User: An arginine on a target loop meets aspartate, glutamate, tyrosine and isoleucine side chains from an 85-residue minibinder. The target is the nucleoside diphosphate kinase regulator from Aestuariivirga.

Target sequence: MNNGNARPPIVISDVDKSELSKIARSAASKLPDVAEELMIELERAEVCESGRVPLGVVRMYSVVRFTTDRGSEHSVMLVYPEDADIIRDRLSILSPMGTALIGLSEGQVMHWTDRNSQSRWLKVIEVDNQPRD

Starting binder: LDVDSIDLYIGNLISTGEKRIVVEEEITLEEMKKLLLLYGKLNKISKSLKNSIEIKGDYVIIREAGYEFIFTVENGKLVIEAKKL

Computed backbone of the complex, before any changes:
């Protein structure tokens, strides 16, 4: 990790950390690189009680609007793998971008390494944590 | 559709184990080929045994992350099929 690409501080609920740790461990044999990255994020995160996570923080089921180093803008809901449906903009936590997004706050930039060892970044523009209608 | 959409689709197929998706957005065969070549260039997928991109007539084959992805256009829509190698 270089200083220009330092990982921003992230916040994750105690509930999300517990559930996501189980998912990362179960995925380690089939998706070792993503599982390792998810575990790194979970271990470095500031943990807080579920009801005290600030509203602008990406958590499971957040709708997140973000931009990337390639100039694109995307809006996705961050979900567990069994709920993933990228055609309906439901992005699995067990994807490189999904793992990079968890725990970020609005305005933060996250640097991550893709499946091809390319350095990438994304910037969180807006986080919607409203209950599902 | 853009290169990051392709990243998201591939990531989803790998994450879920799903074997096939159909993108409802319209695309021509020529547009698909150009998009996937750009994807390959930006992700430096070019000539290794584990990472390759190959155009075969009406479809494009990308090998990445221990998978083979076959891209084609059916009824004006992008179709992606995944096979774990």
């Amino acid at each position: 990790m270089n200083n220009g690409n330092a990982r921003p501080p992230i916040v994750i609920s105690d509930v999300d950390k517990s559930e996501l740790s189980k998912i990362a461990r179960s995925a380690a044999s089939k998706l070792p690189d993503v599982a390792e990255e998810l575990m790194i994020e979970l271990e470095r995160a500031e943990v807080c009680e579920s009801g005290r996570v600030p509203l602008g923080v990406v958590r499971m089921y957040s709708v997140v609007r973000f931009t990337t180093d390639r100039g694109s803008e995307h809006s996705v809901m961050l979900v567990y793998p069994e709920d993933a449906d990228i055609i309906r903009d439901r992005l699995s936590i067990l994807s490189p971008m999904g793992t990079a997004l968890i725990g970020l706050s609005e305005g933060q930039v996250m640097h991550w390494t893709d499946r091809n060892s390319q350095s990438r970044w994304l910037k969180v523009i807006e986080v919607d944590n409203q209950p599902r209608d | 559709l853009d290169v990051d959409s392709i990243d998201l689709y591939i990531g989803n197929l790998i994450s879920t184990g799903e074997k096939r998706i159909v993108v409802e957005e319209e695309i021509t065969l020529e547009e698909m080929k150009k998009l996937l070549l750009l994807y390959g260039k930006l992700n430096k997928i070019s000539k290794s045994l584990k990472n390759s991109i190959e155009i075969k007539g009406d479809y494009v084959i990308i090998r990445e992350a221990g998978y083979e992805f076959i891209f084609t256009v059916e009824n004006g829509k992008l179709v992606i099929e995944a096979k774990k190698l």

How does the binder sit?

Advisor: That arginine is target R115. The binder's first helix lies between it and a patch formed by target H74, I86, L91 and M97, while the second helix reaches target R70. All structures here are computed, and each change in binding is a structure prediction model's judgment of the interface, with nothing measured. Each variant is compared with the parent, the best design so far, which only an improvement replaces.

User: Binder N51, in a loop, hydrogen-bonds to target N116. What does N51D do?

Advisor: Predicted affinity is about the same. D51 has no stable target contact, while binder S15 gains a hydrogen bond to the target L94 backbone. The original bond seems dispensable, or its loss is offset.

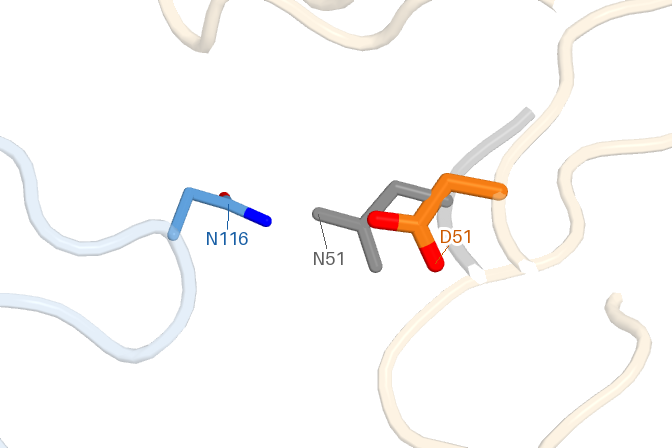
N51D beside target N116, with the old side chain gray, the new one orange and target residues blue. Dashes in these pictures mark polar contacts in a single prediction; the text follows the consensus of the predictions, so the two can differ.

User: Binder I45, also in a loop, only grazes target N116. What about I45Q?

Advisor: The variant is predicted to bind much like the parent. Glutamine also just brushes N116. Binder D7 loses its salt bridge to target R120 and binder Y39 its hydrogen bond to R115, at no evident cost.

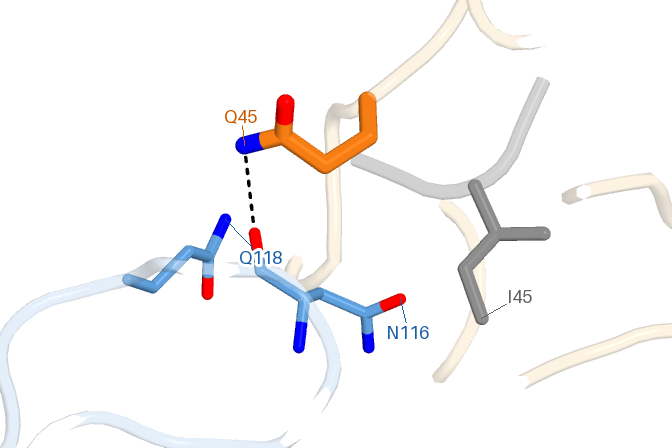
I45Q near target N116 and Q118, with the old binder overlaid on the new pose.

User: And the shorter amide, I45N?

Advisor: Again, expected affinity hardly moves. N45 skims target Q118, binder K44 loses its contact there, and the D7 bridge to R120 disappears. Position 45 probably lies too near the edge for either amide to matter.

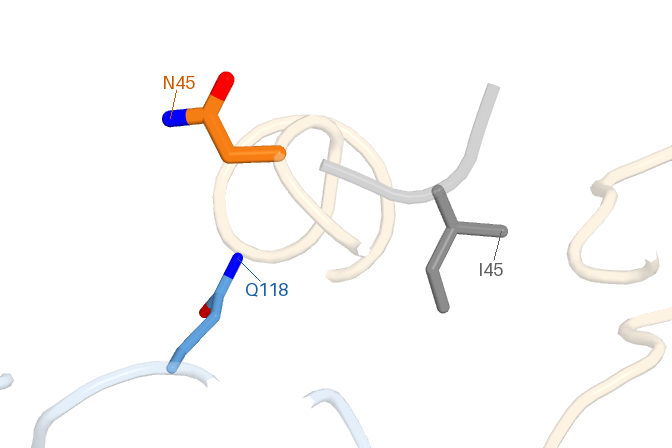
I45N near target Q118, with the old binder overlaid on the new pose.

User: Binder I21, on the first strand, rests against target I87. How does I21A fare?

Advisor: It is predicted to bind more weakly. The model cannot place this variant reliably, so its contacts are unknown. Alanine may be too short to cover the hydrophobic I87.

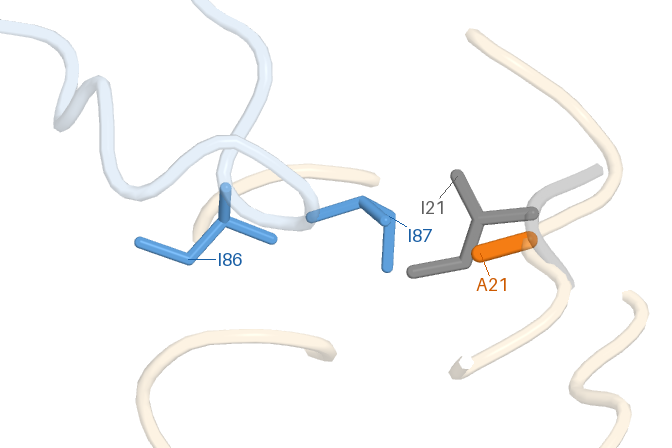
I21A with target I86 and I87.

User: In the first helix, binder N12 lies against target I86. What happens with N12H?

Advisor: Predicted affinity is higher, and this variant becomes the parent. Histidine keeps the I86 contact and also reaches target A84. Its broad ring probably covers more of this loop's nonpolar surface than the small amide does.

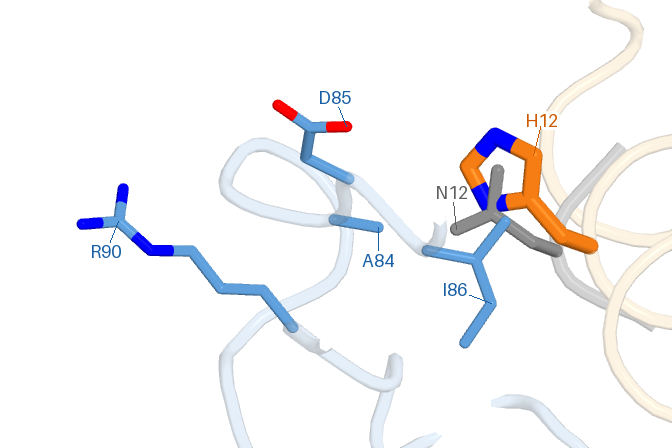
N12H with target A84, D85, I86 and R90.

User: Binder N43, in the second helix, hydrogen-bonds to target R70. What about N43F?

Advisor: The swap is expected to hurt. F43 makes a backbone hydrogen bond with target N116, but the R70 bond is gone. A likely reason is that the phenyl ring has no oxygen to accept a hydrogen bond from arginine.

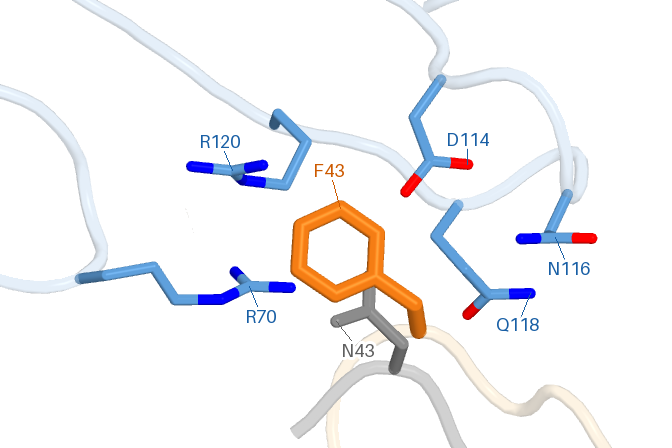
N43F with target R70, N116 and Q118.

User: Back at binder N51 and its bond to target N116, what does N51H do?

Advisor: Predicted affinity holds level. Histidine keeps that bond, apparently standing in for asparagine. Binder Y9 gains contact with target I87, and binder N43 with N116, without a clear benefit.

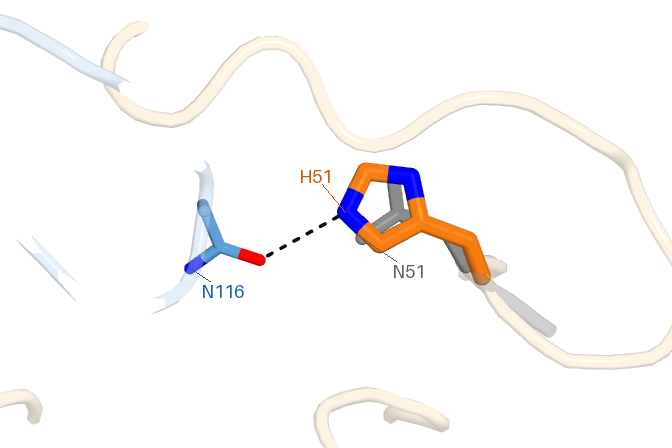
N51H beside target N116.

User: Binder G11, in the first helix, scarcely reaches target R115. How about G11T?

Advisor: No real change in affinity is predicted. Threonine hydrogen-bonds to R115, but binder L8 loses contact with target H74 and binder N51 its bond to N116. The gain and losses may cancel.

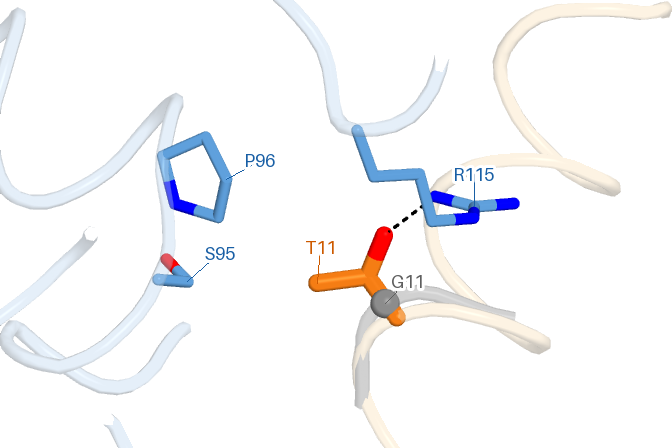
G11T with target S95, P96 and R115.

User: On that helix, binder D4 hydrogen-bonds to target T68 and S72, touches H74 and forms a salt bridge with R120. What does D4N do?

Advisor: It is expected to reduce affinity. N4 touches and hydrogen-bonds to H74 but loses the other partners. New contacts from binder Y9 to I87 and binder A65 to R115 do not compensate. Since the side chains are similar in size, the network probably needs the charged carboxylate.

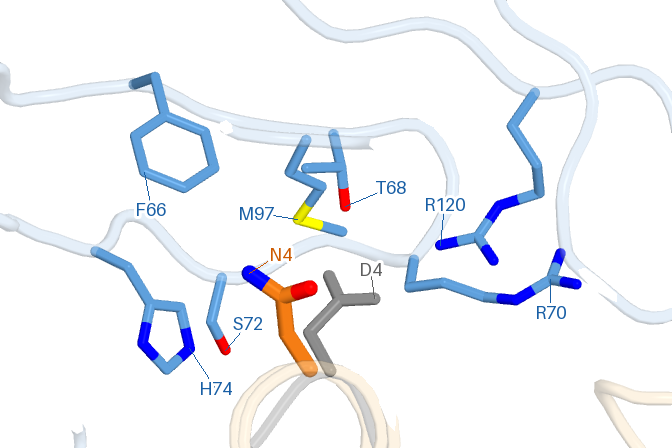
D4N with target T68, S72, H74 and R120.

User: A turn along, binder D7 forms a salt bridge with target R115. What about D7S?

Advisor: This variant is predicted to bind about as tightly as the parent. A backbone hydrogen bond with R115 replaces the bridge. Binder E64 also pairs with that arginine, which may make D7's charge expendable.

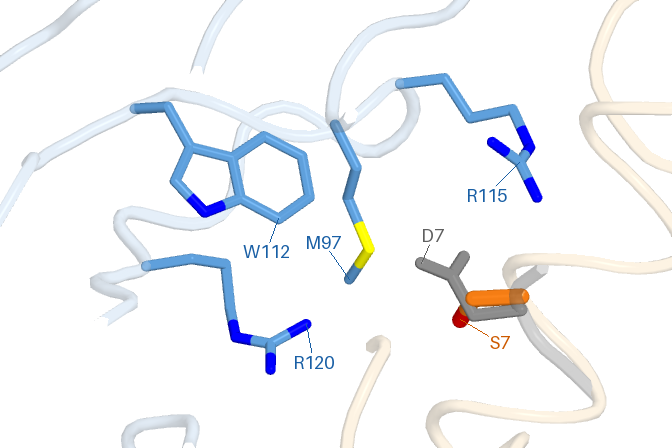
D7S with target M97, W112, R115 and R120.

User: The parent still has G11, with its faint contact to target R115. What does G11D do?

Advisor: Predicted affinity is much higher, and the swap joins N12H in the parent. D11 forms a salt bridge with R115 and sits against target P96. Binder D7 gains a bridge to target R70 and binder S15 a bond to the L94 backbone, while N51 releases N116. Since threonine's neutral hydrogen bond brings no gain here, the negative charge is the likely difference.

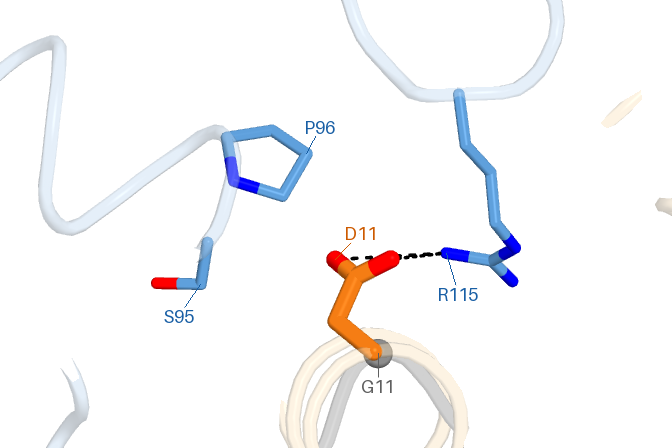
G11D with target S95, P96 and R115.

User: Binder I21 still leans on target I87. How does I21L compare?

Advisor: Expected affinity is essentially unchanged. Leucine touches both I86 and I87, and binder D11 settles against R115. Taken with the alanine result, this suggests that hydrophobic bulk matters more here than exact shape.

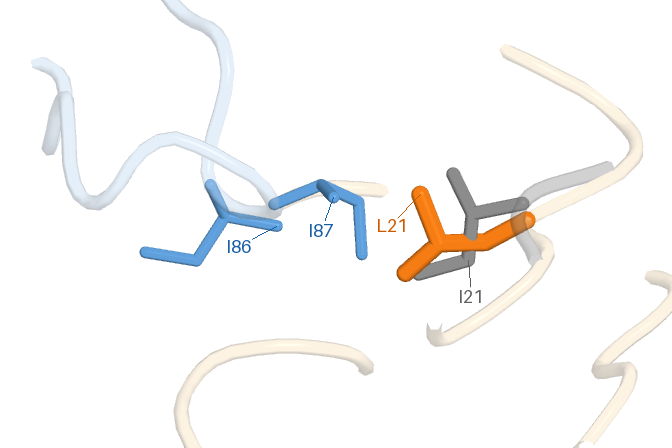
I21L with target I86 and I87.

User: Binder L8, in the first helix, nestles among target H74, I86, L91 and M97. What happens with L8G?

Advisor: The variant is predicted to bind far more weakly. Glycine only grazes I86, binder I21 leaves I87, and S15 loses its bond to L94, although D4 and D7 gain hydrogen bonds. Removing leucine probably empties a largely hydrophobic pocket, and glycine may also loosen the helix.

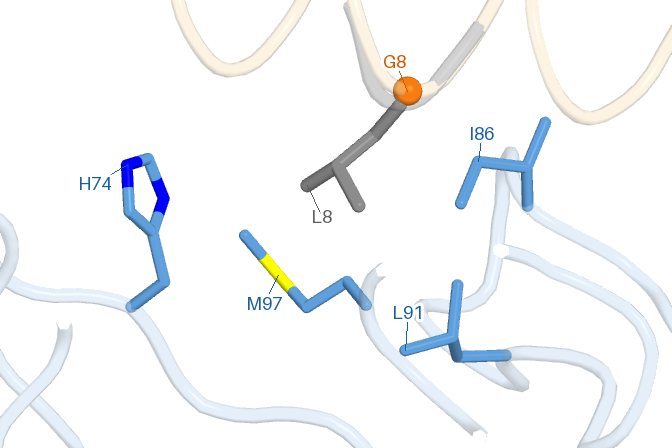
L8G with target H74, I86, L91 and M97.

User: Further along that helix, binder S15 hydrogen-bonds to the backbone of target L94. And S15V?

Advisor: The swap is expected neither to help nor to hurt. Valine lies against target L31, L94 and S95, so added packing plausibly makes up for the lost hydroxyl.

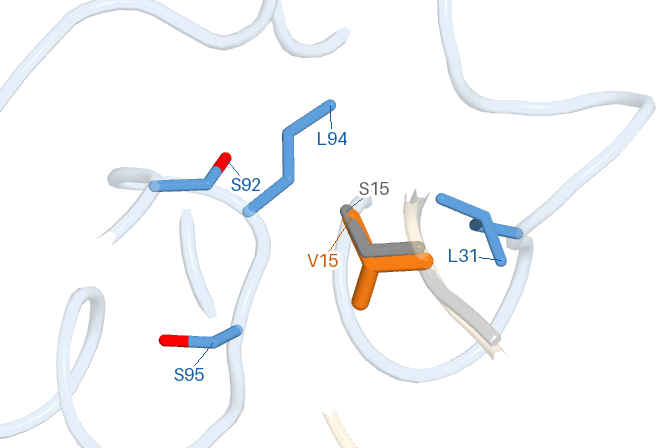
S15V with target L31, S92, L94 and S95.

User: Binder E64, on the third strand, has a salt bridge to target R115 and a hydrogen bond to N116. What does E64K do?

Advisor: Predicted affinity is far lower. Lysine merely brushes N116. Binder D7 loses its bridge to R115, binder I10 its contact there, and S15 its bond to L94, though N43 gains one to N116. A positive charge probably repels the arginine and unsettles its other partners.

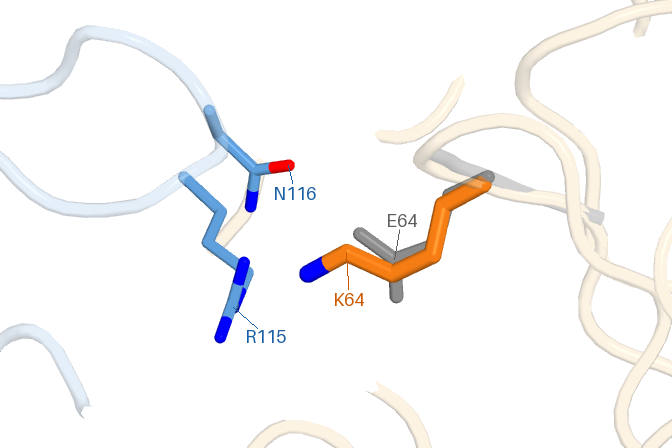
E64K with target R115 and N116.

User: Binder I14, in the first helix, lightly touches target L31 and R115. What about I14A?

Advisor: That is expected to reduce affinity. Alanine still skims L31, D11 moves against R115, and S15 loses its bond to L94. These small shifts do not clearly explain the result; isoleucine may support the binder's own fold.

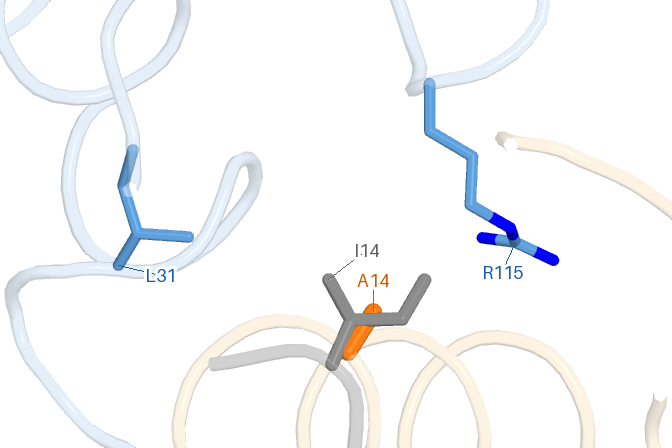
I14A with target L31 and R115.

User: Binder S5, early in that helix, makes glancing contact with target H74. How does S5D fare?

Advisor: Predicted affinity stays about level. D5 hydrogen-bonds to H74, but a bond at the rim may gain little over bonding with water.

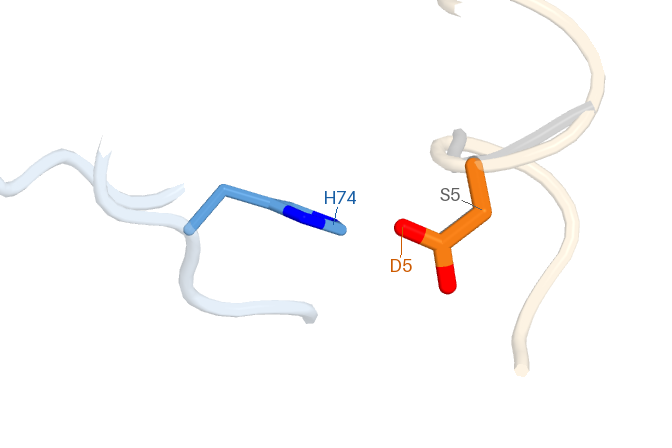
S5D beside target H74.

User: Which design comes out best overall?

Advisor: The G11D/N12H variant, which has a confidently modelled interface and is predicted to bind far more tightly than the starting binder.

Its sequence is: LDVDSIDLYIDHLISTGEKRIVVEEEITLEEMKKLLLLYGKLNKISKSLKNSIEIKGDYVIIREAGYEFIFTVENGKLVIEAKKL

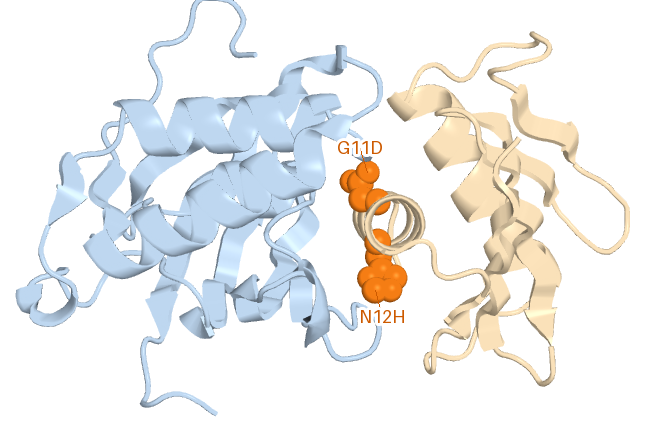
The whole final complex, with the target pale blue, the binder pale orange and the G11D/N12H side chains as orange spheres.

User: What does this target want from a binder?

Advisor: The predictions favor acidic side chains facing the target's arginines: binder D11 and E64 around R115, and binder D4 linking R120 with T68 and S72. Alongside these they favor hydrophobic cover, with binder L8 in the pocket of H74, I86, L91 and M97, and isoleucine or leucine at binder position 21 against I87. Histidine suits binder position 12, over target A84 and I86, and asparagine suits position 43, beside target R70.

They disfavor a positive charge at binder position 64, a neutral amide at 4, phenylalanine at 43, and trimming L8, I14 or I21. Binder positions 5, 7, 15, 45 and 51 tolerate the swaps tried, and an extra hydrogen bond does not by itself ensure higher predicted affinity.